Mutating a nanobody against iron-regulated surface determinant protein A

The target was iron-regulated surface determinant protein A from Listeriaceae, possibly a single domain of it: STLSDGIYTIPFVAKKANDDSNSSMQNYFNNPAWLKVKNGKKMVAMTVNDNKTVTALKTTLAGTLQDVKVVSEDKDANTRIVEFEVEDLNQPLAAHVNYEAPFNGSVYKGQADFRYVFDTAK

The starting nanobody, numbered sequentially along its chain, was: EVQLLESGGGLVQAGDSLRLSCAASGRTKRIYTMGWFRQAPGKEREFVAAIISTVNSWYYADSVKGRFTISRDNAKNTVYLQMNSLKPEDTAIYYCAAVTPKKGIKISSPDSWKYWGQGTQVTVSS

A model of the two together, with the target as the first chain:
């Protein structure tokens, strides 16, 4: 069904790309997220709570992964706020992350696919 | 229950800044979502900003984005609204609001909020 225009809080789970288990990426995003609905368009905003580790984030729009919009960054708190469109809140949303972590004086670089699953229940 | 008390309103000129405060008292331990609404004469009460303190997250209405900043001092159970670059269109009674945690809620609807302050007047002259 169609949500009315407005601003909502929306809980979500980060799931692994290929099965129904939770992804460790869940720990890098504050929950719930924000959802703005305007004329049928659904924009999700959320906090990435480890700005240094999560170096890039993409979500699927029109079948392709796209960089999320960075709305703001707080280097002192090590966070950033990102925004992306969601076409269908009732379908898992494919996402991609690049990350870096310190490892014995070096930097380990990685990437992963995962899915956002939004909770639209009341 | 929970009582909310706003302060910091006043009469200012366009371009000025004001900082509103909202002190929460009573059974506040489960109050994680607080926010500000405003009501101009002849208009409906409209959403301004919200903060969810447990996850350090906030959201602004488009009309105030970039000019207003919401923050919370958890030790004092007080939420602030720093209002910069004020315009005559910002003239309104500003209301503090609070709600207990729920799954998804329509945060922009006044009906979703349980606790309300009595309001503080902000008047911005040209």
């Amino acid at each position: 069904s169609t949500l009315s225009d407005g601003i909502y809080t929306i809980p979500f789970v980060a799931k692994k790309a290929n099965d129904d288990s939770n992804s460790s990426m869940q720990n890098y995003f504050n929950n719930p997220a924000w959802l703005k609905v305007k004329n049928g368009k659904k924009m999700v905003a959320m906090t990435v709570n480890d700005n240094k580790t999560v170096t890039a984030l993409k979500t699927t729009l029109a079948g392709t992964l796209q960089d999320v919009k960075v709305v703001s960054e707080d280097k002192d708190a090590n966070t950033r706020i990102v925004e992306f469109e969601v076409e269908d809140l009732n379908q898992p949303l494919a996402a991609h992350v690049n990350y870096e972590a310190p490892f014995n004086g070096s930097v380990y670089k990685g990437q992963a696919d995962f899915r956002y699953v939004f909770d639209t229940a009341k | 229950e929970v009582q909310l008390l706003e302060s910091g309103g006043g009469l200012v000129q366009a371009g000025d800044s004001l900082r509103l405060s909202c002190a929460a008292s009573g059974r506040t331990k489960r109050i994680y979502t607080m926010g500000w609404f405003r009501q101009a004469p002849g208009k409906e009460r409209e959403f301004v900003a919200a903060i969810i303190s447990t996850v350090n997250s906030w959201y602004y209405a488009d009309s105030v984005k970039g000019r207003f900043t919401i923050s919370r001092d958890n030790a004092k159970n007080t939420v602030y609204l720093q209002m910069n670059s004020l315009k005559p269109e910002d003239t309104a009674i500003y209301y503090c609001a609070a709600v207990t945690p729920k799954k998804g809620i329509k945060i922009s609807s006044p009906d979703s909020w349980k606790y309300w302050g009595q309001g503080t007047q902000v008047t911005v002259s040209s």

All structures and binding effects described here were computed, and none was measured.

The first mutant, Y59L in CDR2, came out far behind the starting design in the prediction. The binder's Tyr59 had lain against the target's Ile7, Trp34 and Ala45. Leucine kept Ile7 and Trp34 but exchanged Ala45 for Lys36, and the binder's Lys65 ended up near that same lysine, bringing like charges together. New polar contacts from CDR3 to the target's Thr9 and Asp119 did not compensate. A long, flat aromatic side chain probably covers this patch better than a short, branched one.

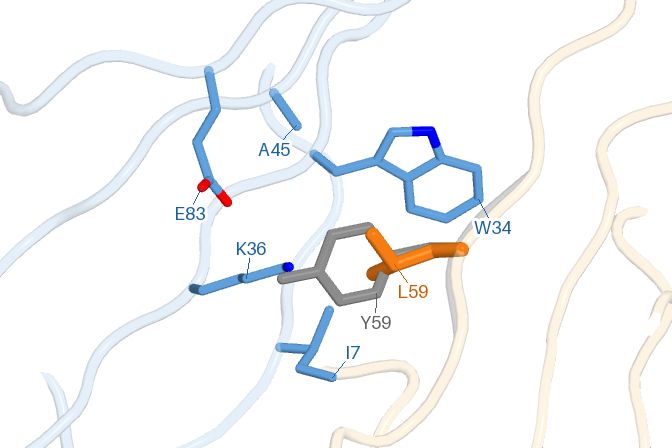
Y59L is shown with target residues Ile7, Trp34, Lys36, Ala45 and Glu83, with the old side chain in gray, the new one in orange and the target's residues in blue. Dashes in these pictures mark polar contacts in a single prediction; the discussion ignores those that don't recur across predictions.

For S57E in CDR2 together with S108W in CDR3, the predicted effect was strongly negative. The binder's Ser57 had hydrogen-bonded to the target's Trp34, while Ser108 had nestled against Gly6 and Ile7 and formed hydrogen bonds with the Ile7 backbone. The mutant could not be placed reliably on the target, so its contacts are unknown. Either larger side chain could have crowded a close approach that serine allowed.

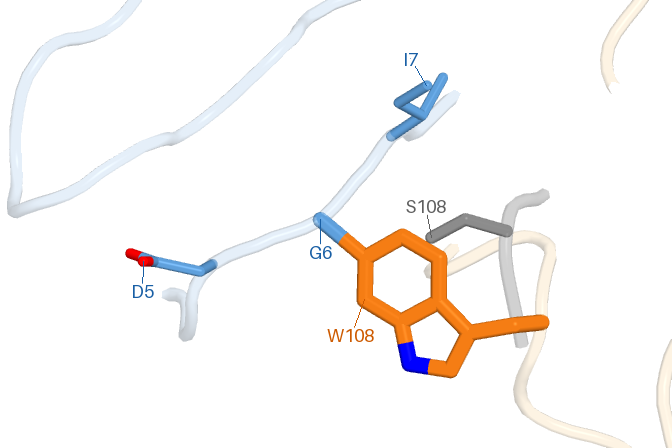
S108W is shown with target residues Asp5, Gly6 and Ile7.

The CDR3 mutation I107V came out ahead in the prediction. Like the isoleucine, the binder's Val107 formed a main-chain hydrogen bond with the target's Ile7 and touched both Ile7 and Trp34, although it gave up contact with Tyr8. Both residues are branched at the beta carbon, which suits an extended backbone running beside a target strand. The smaller one may have fitted more comfortably, but the contacts alone do not explain the gain. This mutant became the best design so far.

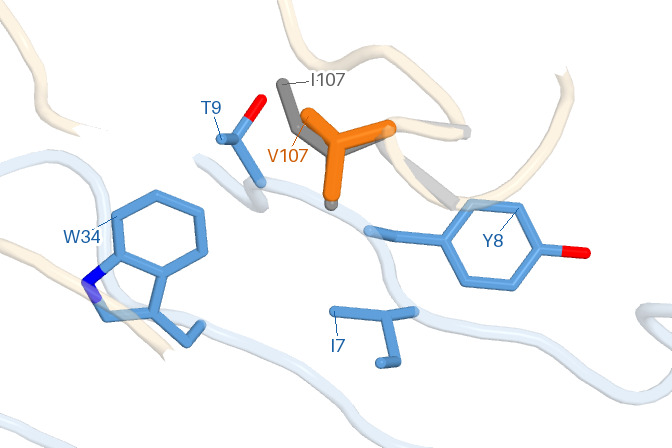
I107V is shown with target residues Ile7, Tyr8, Thr9 and Trp34.

Adding A50K and I52R in CDR2 had a large negative predicted effect, and no dependable model of the complex emerged. The binder's Ala50 and Ile52 had both rested on the target's Trp34, with Ile52 also reaching Pro32. Long, positively charged side chains are plausibly a poor match for this nonpolar surface, since they need room and are costly to remove from water. Their separate effects could not be told apart.

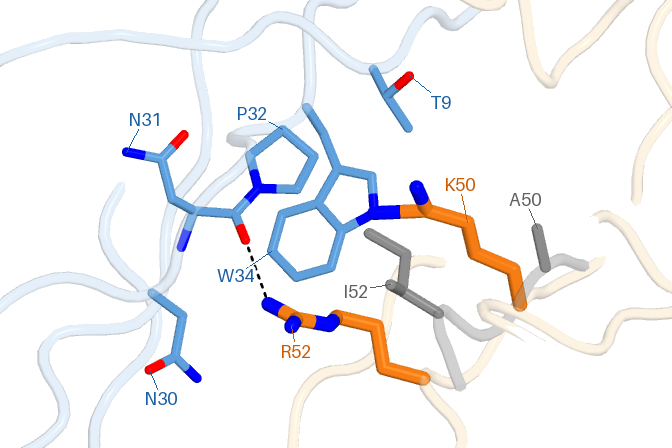
I52R and A50K are shown with target residues Thr9, Asn30, Asn31, Pro32 and Trp34.

Another CDR2 mutant, V55T with W58S, finished ahead of the best design so far in the prediction. The binder's Thr55 stayed against the target's Asn30, as valine had, offering a similar shape with a hydroxyl that may suit a polar neighbor. Ser58 lost the tryptophan's contact with the target's Ile81 but preserved the backbone hydrogen bond to Trp34. The large ring therefore seemed dispensable, although neither mutation could be credited alone. Both were carried forward with I107V.

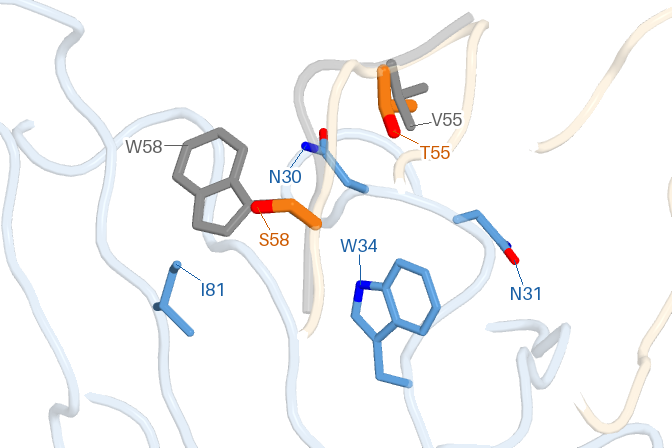
V55T and W58S are shown with target residues Asn30, Asn31, Trp34 and Ile81.

Changing the new serine again, with S58L, gave a negative predicted effect. The binder's Leu58 made the same backbone hydrogen bond to the target's Trp34 and gained nothing else. The contacts offer no clear cause, though a hydrophobic side chain without a partner may be less favorable here than a small polar one.

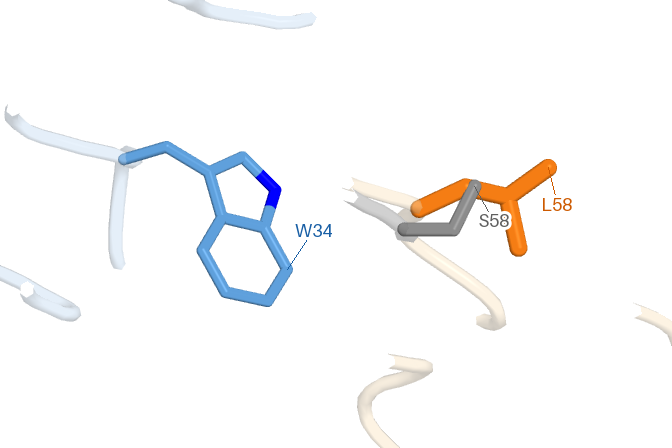
S58L is shown with target residue Trp34.

The mutant combining S58Y and Y59L fell far behind in the prediction. The binder's Tyr58 reached the target's Ile81, as the original tryptophan had, while Leu59 again traded Ala45 for Lys36. Nearby, the binder's Ser57 shifted its hydrogen bond from the target's Trp34 to Asn30. Because Y59L had already been very costly alone, it was the likelier cause, and an aromatic ring at the neighboring position did not rescue it.

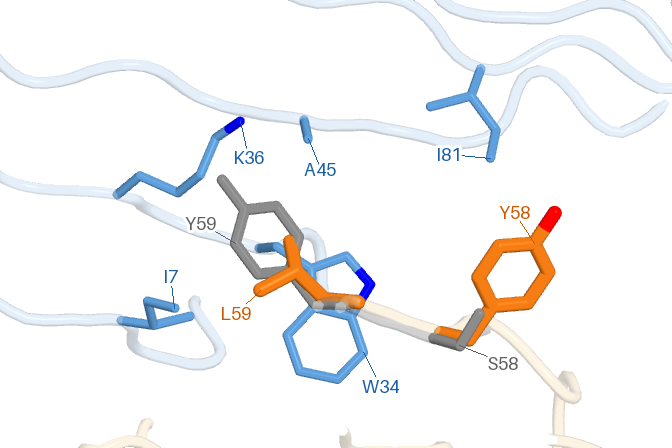
Y59L and S58Y are shown with target residues Ile7, Trp34, Lys36, Ala45 and Ile81.

With I51M in CDR2 and I105E in CDR3, the predicted effect was negative. The binder's Ile51 had made no consistent contact with the target, and methionine only grazed Trp34. Glu105 retained the backbone hydrogen bonds that isoleucine had made to the target's Thr9. With so little changed, the loss had no evident explanation. Glutamate may favor an extended backbone less than isoleucine does, but the methionine could also have been responsible.

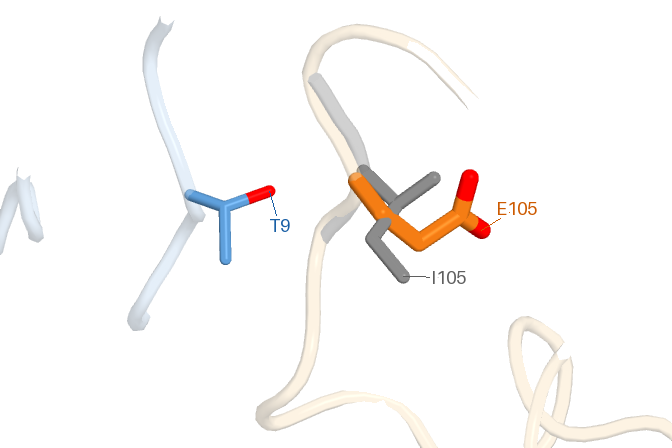
I105E is shown with target residue Thr9.

Two CDR3 mutations, P101N and G104M, together had a positive predicted effect. The binder's residue 101 made no lasting target contact as either proline or asparagine. Gly104 had only brushed the target's Thr9 and Pro11, whereas Met104 settled against Tyr8, Ile10, Thr120 and Lys122 and formed a main-chain hydrogen bond with Ala121. Its neighbors also drew in, with the binder's Lys103 meeting the target's Ala121 and Ile105 leaning on Thr9. A flexible, nonpolar side chain filling space that glycine left empty is the natural inference, though P101N may have helped by altering the loop. Both mutations joined the best design so far.

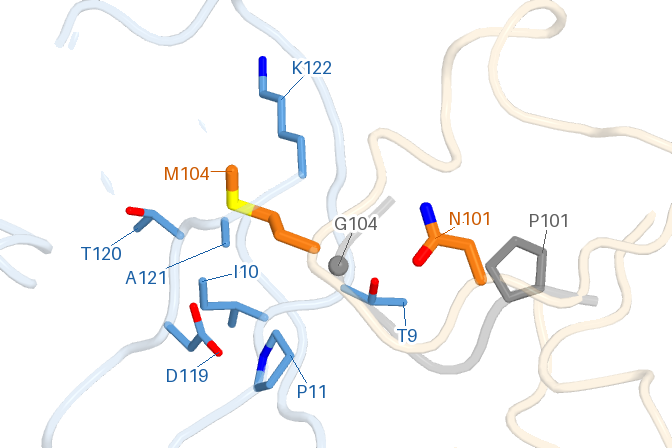
G104M and P101N are shown with target residues Thr9, Ile10, Pro11, Asp119, Thr120, Ala121 and Lys122.

In the prediction, M104V with V107P came out far behind. The binder's Val104 kept most of the methionine's partners, including the hydrogen bond to the target's Ala121, but no longer reached Lys122. Pro107 lost the main-chain hydrogen bond to the target's Ile7 and only skimmed the surface. Despite some new CDR2 contacts, the binder's Phe47 parted from the target's Ile7, and Ala50 and Ser58 from Trp34. Proline has no backbone amide hydrogen to donate, so disrupted strand pairing is a likely explanation, although the shorter side chain at 104 may have contributed.

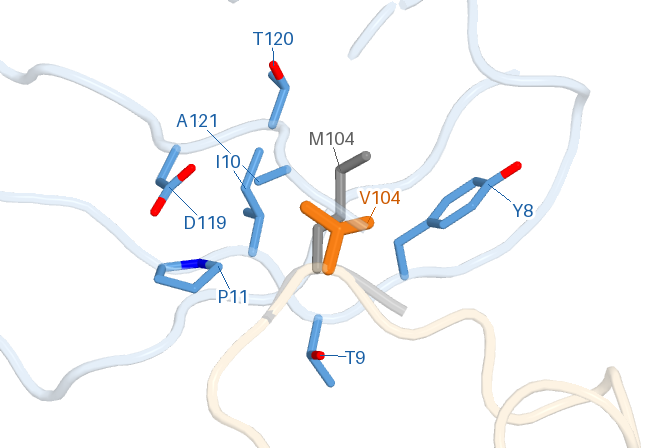
M104V is shown with target residues Tyr8, Thr9, Ile10, Pro11, Asp119, Thr120 and Ala121.

The predicted effect of I105V alone was roughly neutral. The binder's Val105 held the main-chain pairing with the target's Thr9 but lost the isoleucine's other contacts with that residue. Elsewhere, gains and losses were mixed: the binder's Met104 reached the target's Leu3, Val107 swapped Trp34 for Tyr8, and Tyr59 and Lys103 lost touch with Ala45 and Thr9, respectively. Either beta-branched residue seemed able to support the pairing, and Ile105 was retained.

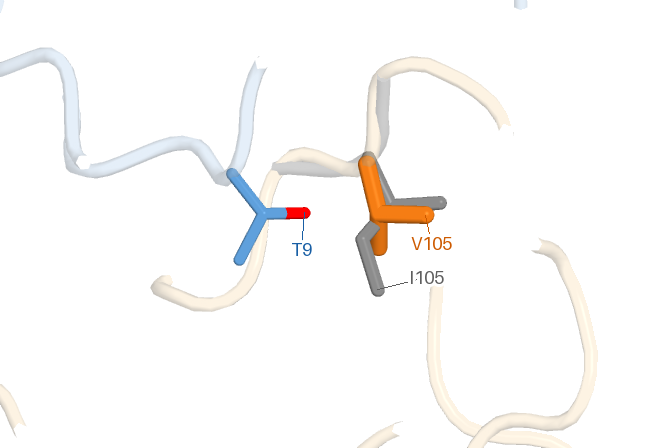
I105V is shown with target residue Thr9.

Y32K in CDR1 with K102R in CDR3 came out about level with the best design so far in the prediction. Lysine gave up the contact between the binder's Tyr32 and the target's Pro32, while Arg102, like the lysine before it, lay only lightly against Pro11. The binder's Ser58, Tyr59 and Lys103 also lost contacts without an evident net cost. Both mutated positions were probably peripheral, unless their effects cancelled, and neither mutation was kept.

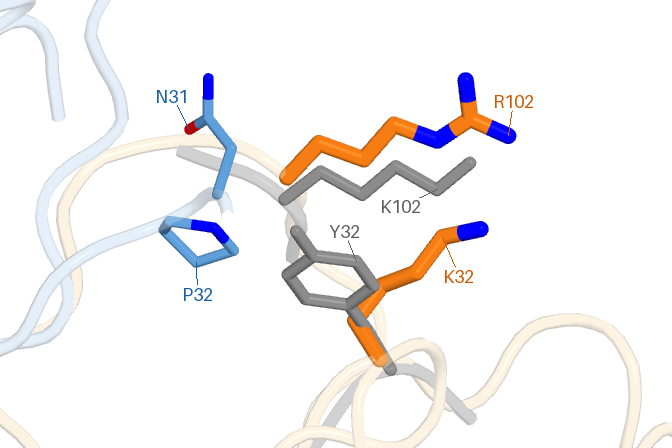
Y32K and K102R are shown with target residues Asn31 and Pro32.

I51V in CDR2 made little predicted difference and was not adopted. Isoleucine and valine at this binder position both had only marginal contact with the target's Trp34, consistent with a side chain that contributes little to the interface. The binder's Tyr59 again lost the target's Ala45, suggesting that this contact alone did not account for the tyrosine's importance.

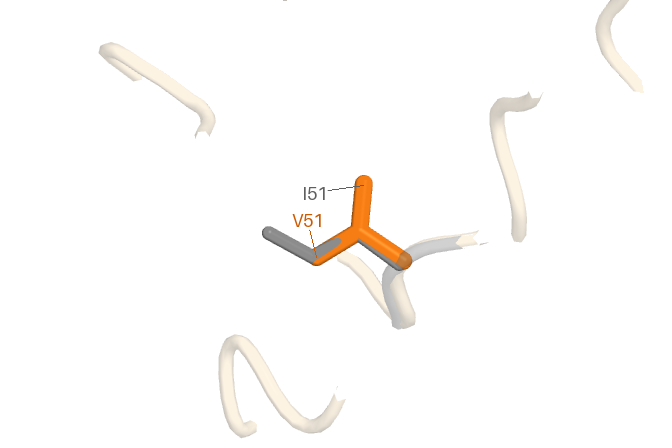
I51V is shown, with no target residue close enough to be drawn.

The CDR2 pair S57V and S58Q came out behind in the prediction. The binder's Val57 touched the target's Asn30 and Trp34 but, lacking a hydroxyl, could not replace the serine's hydrogen bond to Trp34. Gln58 kept the backbone bond to Trp34 and added nothing. Contacts with the target's Ala45 and Thr9 were also lost. The missing hydroxyl is a plausible cause, but enlarging residue 58 had been unfavorable with leucine too, so either mutation could have mattered.

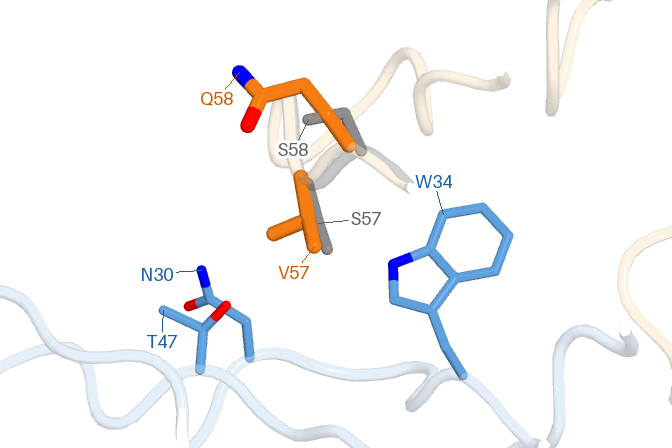
S57V and S58Q are shown with target residues Asn30, Trp34 and Thr47.

For A50M in CDR2, the predicted effect was negative. The binder's Met50 still lay against the target's Trp34, and Val107 gained Tyr8, but Phe47 lost Ile7, Tyr59 lost Ala45 and Ser58 lost its backbone hydrogen bond to Trp34. The longer side chain probably propped the surfaces apart. Since methionine is uncharged, this suggested that size may also have been part of the problem in the earlier mutant containing A50K.

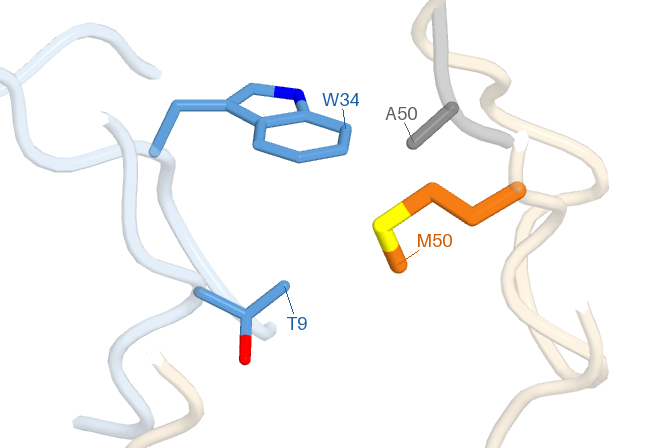
A50M is shown with target residues Thr9 and Trp34.

The best design overall carried V55T, W58S, P101N, G104M and I107V. It came out far ahead of the starting nanobody in the prediction, and its interface was modelled with confidence.

Its sequence was: EVQLLESGGGLVQAGDSLRLSCAASGRTKRIYTMGWFRQAPGKEREFVAAIISTTNSSYYADSVKGRFTISRDNAKNTVYLQMNSLKPEDTAIYYCAAVTNKKMIKVSSPDSWKYWGQGTQVTVSS

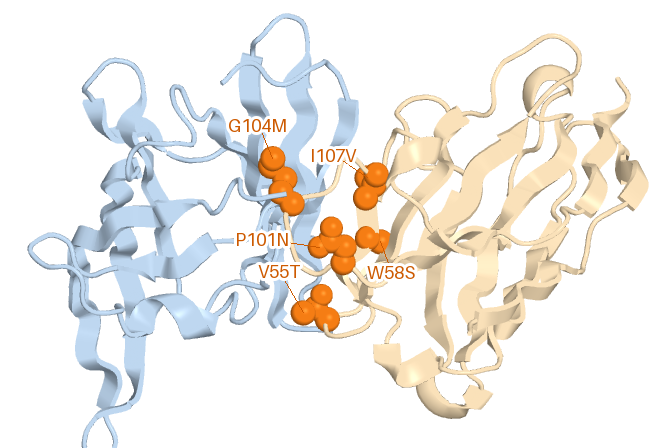
The whole final complex is shown with the target in pale blue, the binder in pale orange and the side chains that differ from the start as orange spheres.

Against this target, the predictions favor a binder that pairs its CDR3 backbone with the strand containing Ile7 and Thr9 and covers Trp34 with CDR2. Along that strand, they favor isoleucine or valine at binder position 105 and valine at 107. Methionine at 104, introduced together with Asn101, extends the interface to the target's Tyr8, Ile10 and Thr120 through Lys122. Around the target's Trp34, the preferred binder residues are a small Ala50, a nonpolar Ile52, serines at 57 and 58 and an aromatic Tyr59, with Thr55 beside the target's Asn30. The modelled interface also retains the binder's Phe47 against Ile7, the Asp62 salt bridge to Lys36, and hydrogen bonds from Lys106 and Ser108 to the target's Ser4, Asp5 and Ile7.

The predictions argue most directly against methionine at binder position 50 and leucine at 58 or 59. On weaker evidence from paired mutations, they also discourage charged side chains facing the target's Trp34, loss of the hydroxyl at binder position 57, glutamate at 105, proline at 107 and bulk at 108.